# A minibinder against a spore coat protein

The target was the spore coat protein of a Clostridiaceae bacterium.

Target sequence: MTKIGDKEIMYTLLNEHKVCASSLTNLILESSNQALRNDAAGILSRTFQHQKTIFDVMAQKGWYTVQQASPQDIYNARTETSKIQSSIGQM

Starting binder: SSALVELIELIINKVENGGSRKALSFADLPLDEEDLYRLIEHYENGPDEDGEAIEKFLKNFIERIKKIFGLDDDDDD

The two are predicted to dock like this:
């Protein structure tokens, strides 16, 4: 496997921390032993901190942005819809 | 149980020695070696239902590590 770019690596790490946090939560909720629950909660807390760090780095580099339709995306979608409606009307 | 411990140790060694991903090390993952061995201790010494929950978690984590580091691309598998 060839090397991947830093952006792809950070997306992978971000996703893995998210998946792991969900799995750790399930582990904690299924665990009866308090020492186990405490240990897993400590790992979960660190997972949150790592995920925040990764997220902040990606935001600072412009790699992670809120997915909003830009005015141009909205305009393009409207134009495509209008073309489809016009085609149907010509039938 | 002993098979699970051996599998985890094998995966740790492959990640640290394989170098499949240039910028990634075990320290970049959500759980490090200390976390894994701590969960293994609970697996080995705790009640059976806790052991089942831990095994499920660790197997899922191992499978995701294999994907991340390309360890499933080996012809030996």
């Amino acid at each position: 496997m060839t090397k991947i770019g830093d952006k792809e690596i950070m997306y992978t790490l971000l996703n893995e921390h998210k998946v792991c946090a969900s799995s750790l939560t399930n582990l904690i909720l299924e665990s009866s032993n308090q020492a186990l629950r405490n240990d897993a909660a400590g790992i979960l807390s660190r997972t949150f901190q790592h995920q925040k760090t990764i997220f902040d780095v990606m935001a600072q580099k412009g790699w992670y942005t809120v997915q909003q339709a830009s005015p141009q995306d909205i305009y393009n979608a409207r134009t495509e819809t209008s073309k489809i409606q016009s085609s149907i009307g010509q039938m | 149980s002993s098979a699970l411990v051996e599998l985890i140790e094998l995966i740790i060694n492959k990640v640290e020695n394989g170098g499949s991903r240039k910028a990634l090390s075990f320290a970049d993952l959500p759980l490090d070696e200390e976390d894994l061995y701590r969960l293994i201790e609970h697996y080995e010494n705790g009640p059976d239902e806790d052991g089942e929950a831990i095994e499920k978690f660790l197997k899922n984590f191992i499978e995701r590590i294999k994907k991340i580091f390309g360890l499933d691309d080996d012809d030996d598998d």

Every structure and binding effect described here came from computation, and none was measured.

## Helix 3 and the loop before helix 2

The first mutant put proline in place of Leu39 and tryptophan in place of Arg64 in the starting binder, which served as the template. It was far less likely to bind, by the model, and had no reliable placement on the target. Leu39, in helix 2, had rested on target Ile43, while Arg64, in helix 3, had touched target Val19 and formed a salt bridge with Glu16. Proline tends to break helices and tryptophan carries no charge, so either could have done the damage.

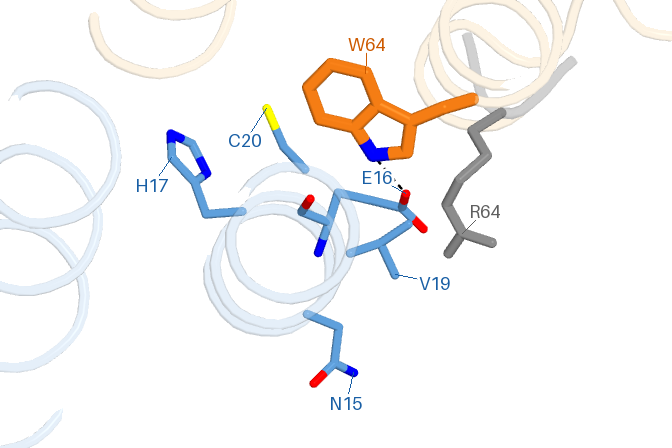
Tryptophan (orange) in place of Arg64 (gray), with target residues including Glu16 and Val19 in blue. Here and below, any dashes link polar atoms that lie close in one sampled model; the text goes by what most predictions agree on, which may be fewer bonds.

Isoleucine in place of Lys22, arginine in place of Leu24 and methionine in place of Phe57 together performed about like the template in silico, and were not kept. Loop position 24 lost its hold on target Ile9 and Leu13, but the new Ile22 covered both, which may have compensated. Likewise, Met57 gave up target Cys20 while binder Leu31 picked it up.

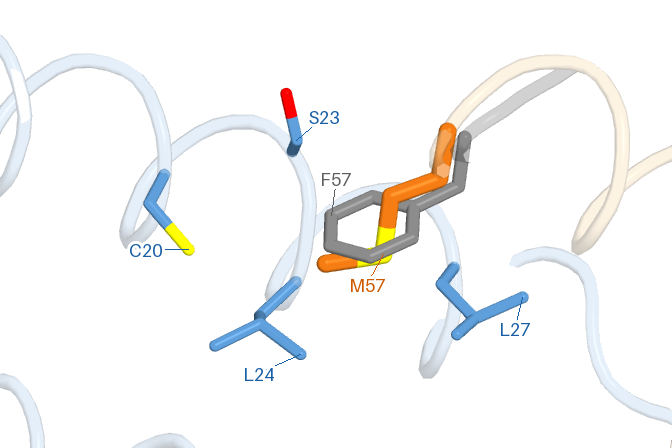
Methionine in place of Phe57, beside target Cys20, Ser23, Leu24 and Leu27.

With asparagine in place of Asp28 and proline in place of Arg64, the binder underperformed in silico. Asn28 still lay against target Leu13, whereas Pro64 lost target Val19 and the salt bridge to Glu16. Those losses, along with a proline inside a helix, made position 64 the likelier cause.

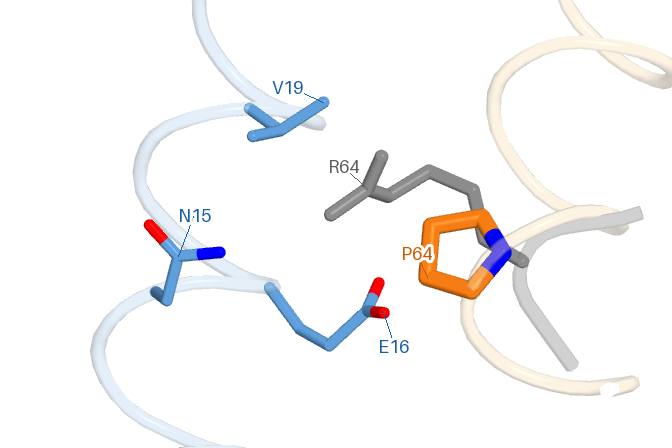
Proline in place of Arg64, near target Asn15, Glu16 and Val19.

Methionine in place of Arg38, phenylalanine in place of Ile54 and lysine in place of Arg64 made binding much less likely, by the model. No dependable complex emerged. Lysine preserved the charge at position 64, but methionine could not reproduce the salt bridge from Arg38 to target Asp39, and phenylalanine may have been too bulky where Ile54 had met target Leu36.

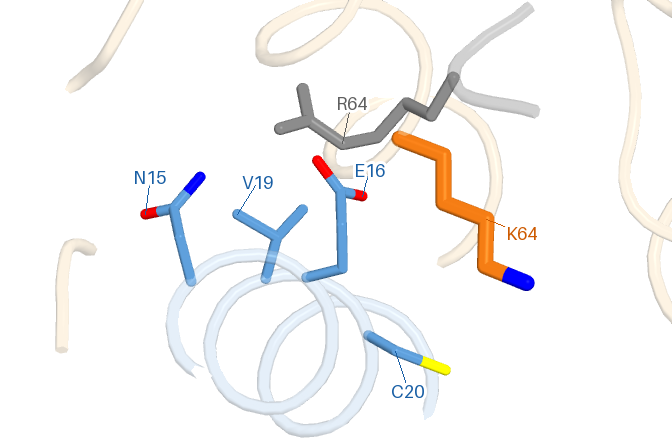
Lysine in place of Arg64, overlaid on the template's pose near target Glu16 and Val19.

## The periphery and the central contact face

The next mutant carried arginine in place of Leu7 and serine in place of Asp72. It outperformed the template in silico and became the new template. Neither position made steady contact with the target before or after, although binder Pro30 gained contacts with target Glu16 and Thr47. The benefit was presumably indirect and could not be assigned to either substitution.

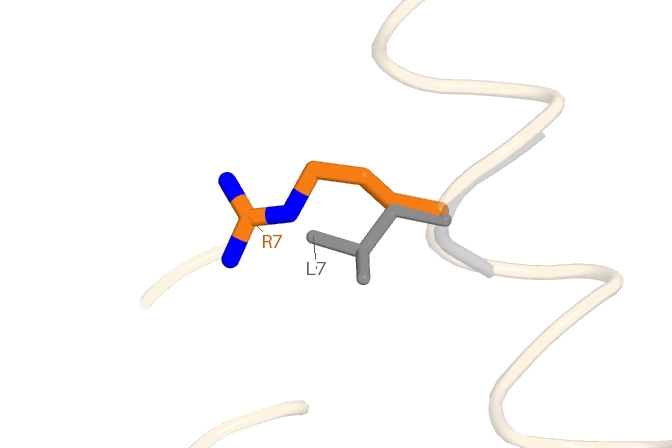
Arginine in place of Leu7, with no target residue close enough to be drawn.

Methionine in place of Leu29, serine in place of His42 and threonine in place of Ile54 underperformed badly in silico, leaving the binder's position uncertain. His42 had lain against target Ala35 and Leu36 and hydrogen-bonded to Asp39, and Ile54 had touched the same leucine. Two smaller polar side chains probably covered this patch poorly. Leu29 had only grazed the target.

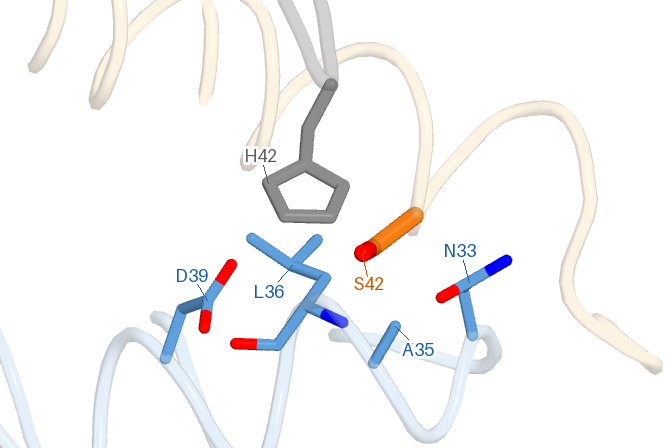
Serine in place of His42, overlaid on the template's pose near target Ala35, Leu36 and Asp39.

A mutant with phenylalanine in place of Leu31 and serine in place of Ala53 was far less likely to bind, by the model, and found no convincing fit. Leu31 had sat against target Ile43, whereas Ala53 only brushed target Leu27 and Glu30. A rigid ring may have suited the leucine's space poorly, though the serine could not be excluded.

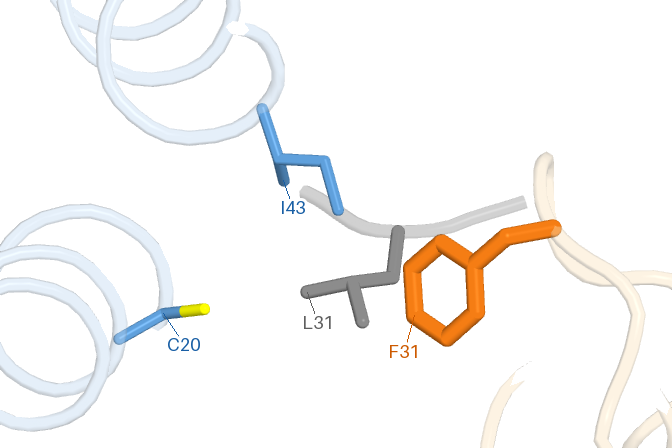
Phenylalanine in place of Leu31, overlaid on the template's pose beside target Cys20 and Ile43.

Valine in place of Lys22, paired with tyrosine in place of Phe57, underperformed in silico. Val22 scarcely reached target Ile9. Tyr57 kept target Ser23, Leu24 and Leu27 but lost Cys20, suggesting that the added hydroxyl sat awkwardly on this largely nonpolar surface.

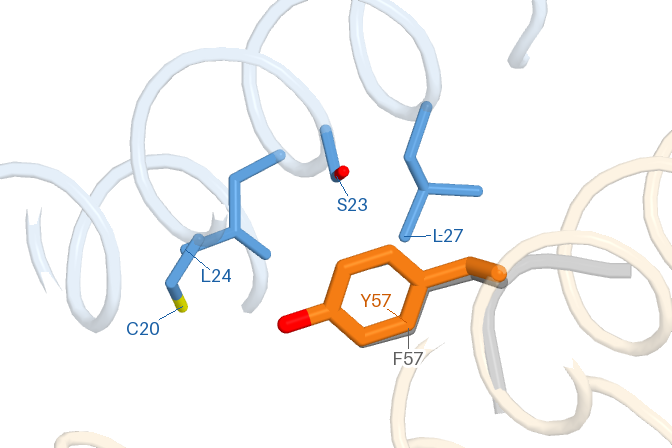
Tyrosine in place of Phe57, beside target Cys20, Ser23, Leu24 and Leu27.

## Around target Leu13 and across the binder

Serine in place of Asp28, with tyrosines in place of Ile54 and Ile68, left the binder much less likely to bind, by the model. Its new contacts could not be established. In the template, Asp28 had touched target Leu13, Ile54 target Leu36, and Ile68 target Thr12 and Glu16. Large rings at two distant points on helix 3 may have kept it from seating.

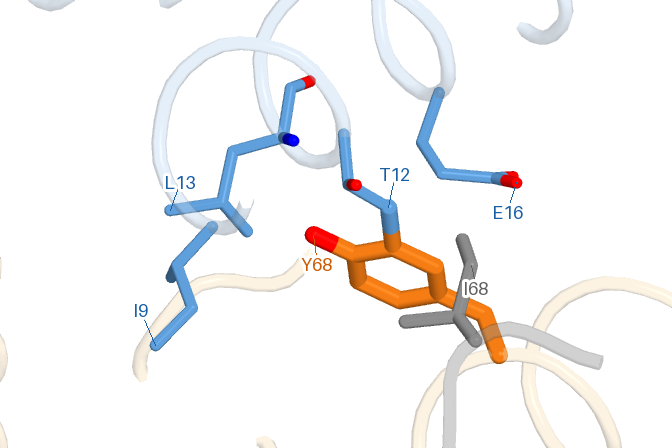
Tyrosine in place of Ile68, near target Ile9, Thr12, Leu13 and Glu16.

Next came asparagine in place of Leu24, isoleucine in place of Leu39 and phenylalanine in place of Ile54. This mutant underperformed by a wide margin in silico and had no trustworthy bound structure. Polar asparagine was a poor chemical match for target Ile9 and Leu13, and isoleucine altered the shape facing target Ile43. Every mutant with a ring at position 54 had now lost its placement, which suggested crowding at target Leu36, although other substitutions were always present.

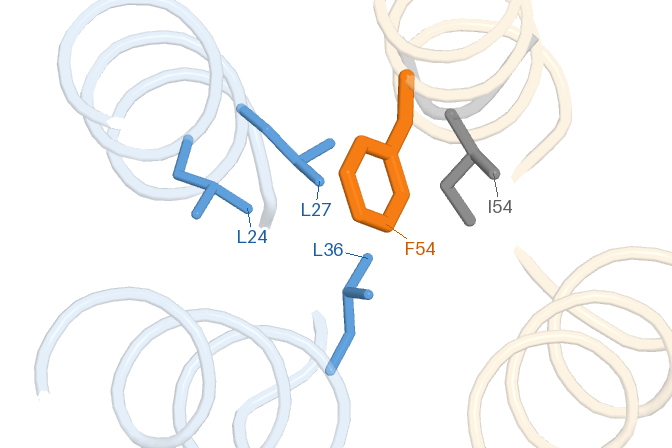
Phenylalanine in place of Ile54, overlaid on the template's pose near target Leu24, Leu27 and Leu36.

Isoleucine in place of Leu24, methionine in place of Leu29 and tyrosine in place of Phe61 made the binder more likely to bind, by the model, and all three entered the template. Ile24 kept target Ile9 and Leu13 and added Thr12. Tyr61 settled against target Cys20, where Phe61 had merely skimmed target Glu16. Met29 remained marginal, and binder Pro30 lost target Thr47. Broader packing along this target helix plausibly explained the gain, but no substitution was tested alone.

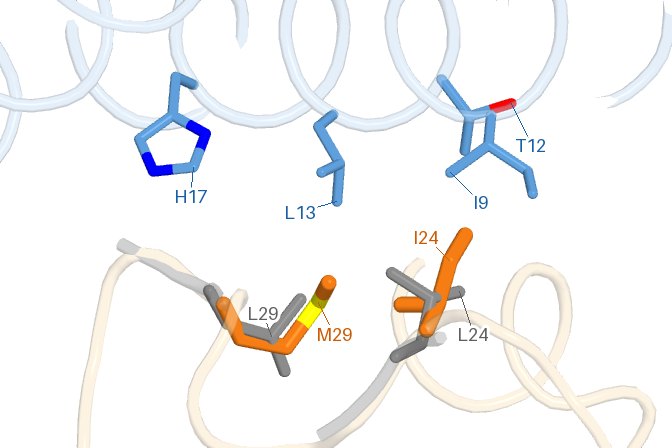
Isoleucine in place of Leu24 and methionine in place of Leu29, near target Ile9, Thr12, Leu13 and His17.

Valine in place of the binder's Leu36 and leucine in place of Asp76 made no appreciable difference in silico, so the template stood. Neither position engaged the target steadily with either side chain.

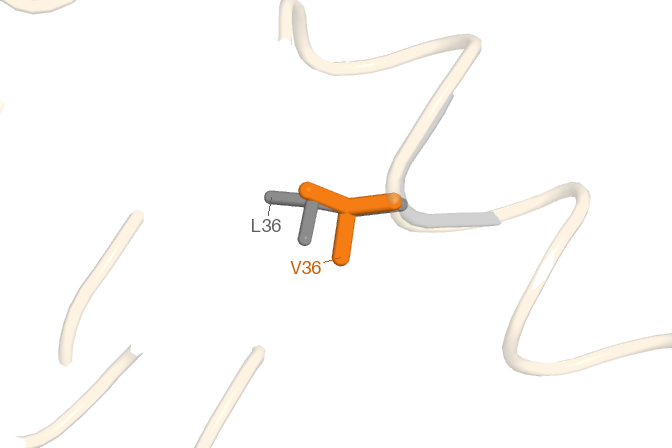
Valine in place of binder Leu36, with no target residue near enough to show.

## The surface from target Cys20 to Ile43

With isoleucine in place of His42 and methionine in place of Phe57, binding became far less likely, by the model. Ile42 still touched target Leu36 and Asp39, but lost Ala35 and the hydrogen bond to Asp39. Met57 retained only target Ser23 and Leu24, and binder Asp50 rearranged its hydrogen bonds. Because methionine at 57 had been tolerated earlier, suspicion fell on the loss of histidine, though that earlier mutant differed elsewhere too.

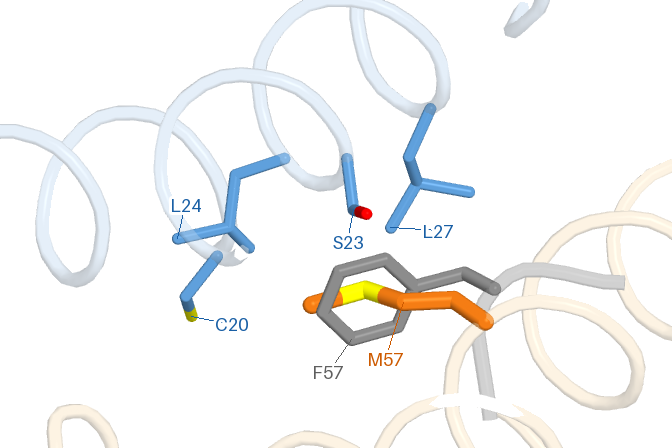
Methionine in place of Phe57, facing target Cys20, Ser23, Leu24 and Leu27.

Glutamate in place of Asp50, valine in place of Ile54 and tyrosine in place of Phe57 underperformed the template in silico. Asp50 had gripped a target loop, hydrogen-bonding to the Ser32 side chain and the backbone of Ser32 and Asn33. Glu50 bonded only to Asn33, perhaps because it was too long for the original geometry. Val54 kept target Leu36, but positions 57 and 61 both lost target Cys20.

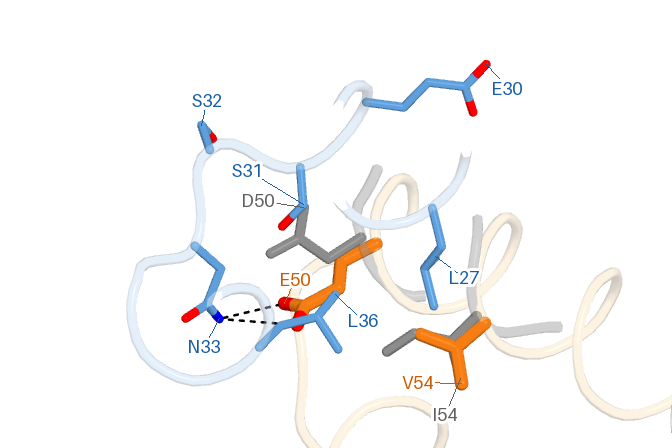
Glutamate in place of Asp50 and valine in place of Ile54, near target Ser31, Ser32, Asn33 and Leu36.

Glutamate in place of Asp50 was then combined with lysine in place of Tyr61, and the mutant underperformed heavily in silico. Glu50 hydrogen-bonded to target Ser31 and Asn33 but lacked the aspartate's backbone bonds. Lys61 hardly reached target Cys20, and binder Phe57 lost that contact, though binder Leu31 gained it. Trading an aromatic ring for a flexible charged chain may have compounded the disturbance at the loop.

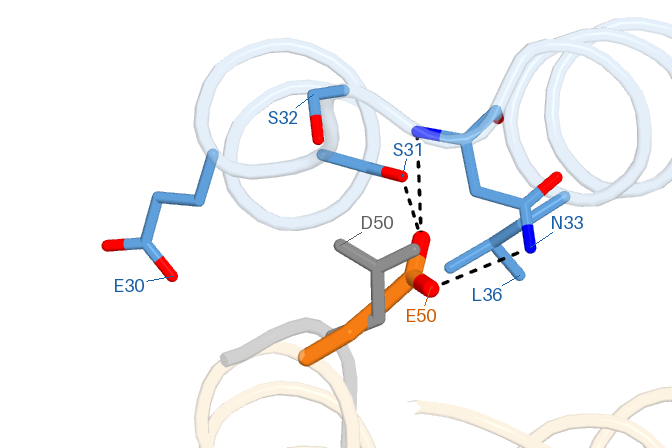
Glutamate in place of Asp50, beside target Ser31, Ser32, Asn33 and Leu36.

Leucines in place of Ile54 and Phe57, with valine in place of Lys56, gave a mutant less likely to bind, by the model. Leu54 added target Leu27, and other contacts appeared elsewhere. However, Leu57 and Tyr61 both missed target Cys20, and Val56 lost the lysine's faint contact with target Glu30. The new contacts apparently did not make up for the aromatic packing.

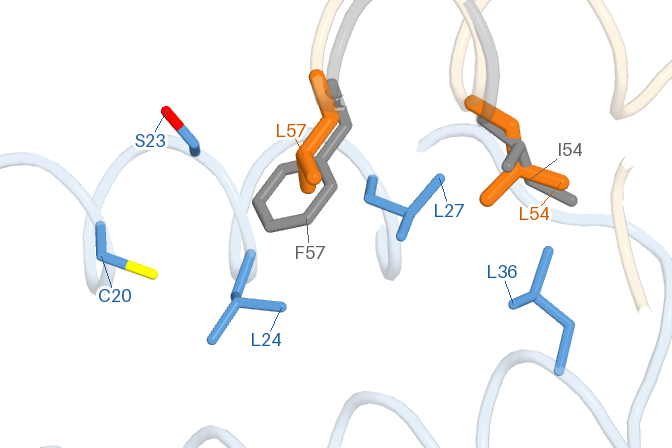
Leucines in place of Phe57 and Ile54, near target Cys20, Leu24, Leu27 and Leu36.

Histidine in place of Met29, phenylalanine in place of Leu31 and tyrosine in place of Phe57 underperformed sharply in silico. The binder shifted, and Tyr57 left its usual site for target Asn26 and Glu30, with hydrogen bonds to Glu30 and, through backbone, Ser23. Phe31 touched target Cys20 and Ile43, but binder Asp28 and Pro30 lost target Leu13 and Glu16, respectively. The new hydrogen bonds seemed poor compensation for the displacement.

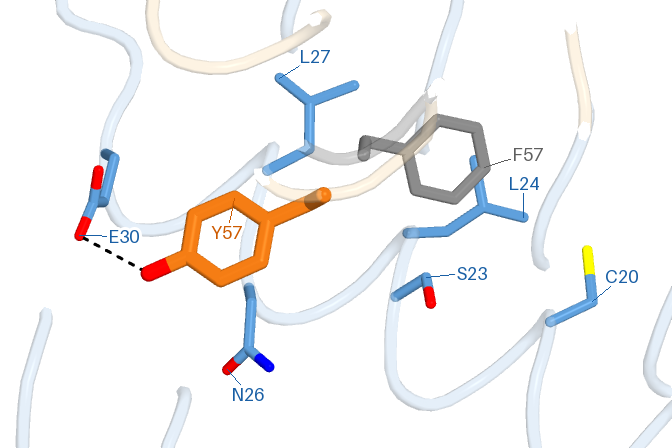
Tyrosine in place of Phe57, with target residues including Ser23, Asn26 and Glu30.

Tyrosine in place of Leu31 and tryptophan in place of Phe57 made binding much less likely, by the model. Tyr31 left target Ile43 to touch Cys20 and hydrogen-bond to Glu16. Trp57 hydrogen-bonded to target Ser23, but both it and Tyr61 were out of contact with Cys20. The larger rings probably gained polar contacts at the cost of a close nonpolar fit.

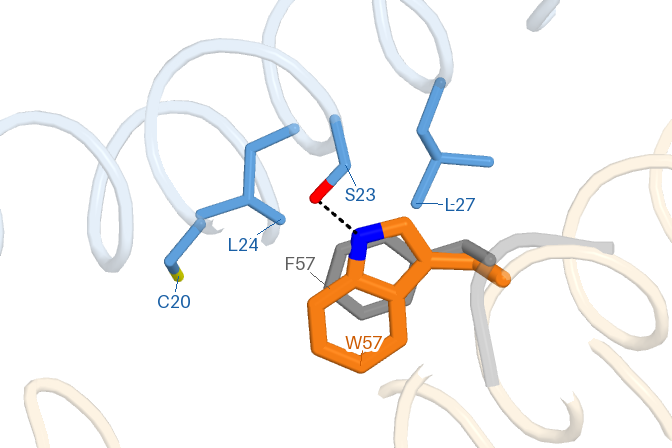
Tryptophan in place of Phe57, beside target Cys20, Ser23, Leu24 and Leu27.

A mutant with alanine in place of Val15 and serine in place of Pro47 was about as likely to bind as the template, by the model, and was not adopted. Position 15 had no steady target contact, and Pro47 had only brushed target Ser32. Binder Asp50 lost some packing against target Ser31 and Ser32 but kept its hydrogen bonds, which may have mattered more.

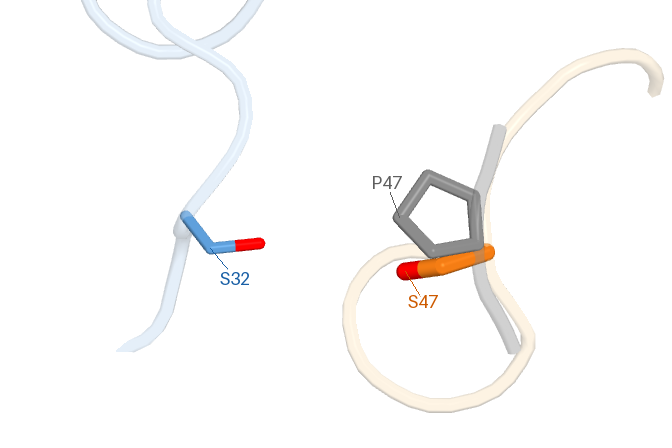
Serine in place of Pro47, near target Ser32.

## The interface as a whole

The best design carried arginine in place of Leu7, isoleucine in place of Leu24, methionine in place of Leu29, tyrosine in place of Phe61 and serine in place of Asp72. It outperformed the starting binder in silico, and its interface was predicted with confidence.

Final binder: SSALVERIELIINKVENGGSRKAISFADMPLDEEDLYRLIEHYENGPDEDGEAIEKFLKNYIERIKKIFGLSDDDDD

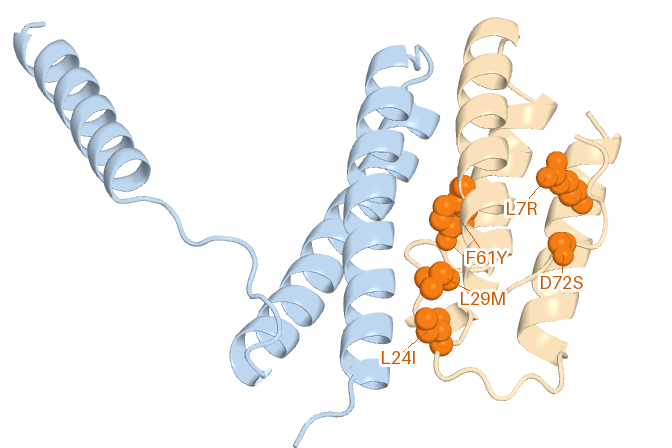
The final complex, with the target pale blue, the binder pale orange and the side chains that differ from the start as orange spheres.

The predictions favored closely fitted nonpolar side chains along the target's helices. On the binder these were Ile24 against target Ile9, Thr12 and Leu13, Leu31 and Leu39 against target Ile43, Ile54 against target Leu36, and Ile68 against target Thr12 and Glu16. At the center, Phe57 covered target Cys20, Ser23, Leu24 and Leu27, with binder Tyr61 and Pro30 also meeting Cys20. The favored polar residues were the short Asp50 for the target loop at Ser32 and Asn33, His42 and Arg38 beside target Asp39, and Arg64 and Asp35 in salt bridges with target Glu16 and Arg46, respectively.

Because substitutions always came in groups, each positional preference remained an inference. The predictions disfavored mutants with rings at binder positions 31 or 54, prolines within the contacting helices, glutamate at 50, or replacements for His42 or Arg64. No mutant lacking Phe57 came out ahead, and extra hydrogen bonds did not rescue those whose nonpolar packing had been disturbed.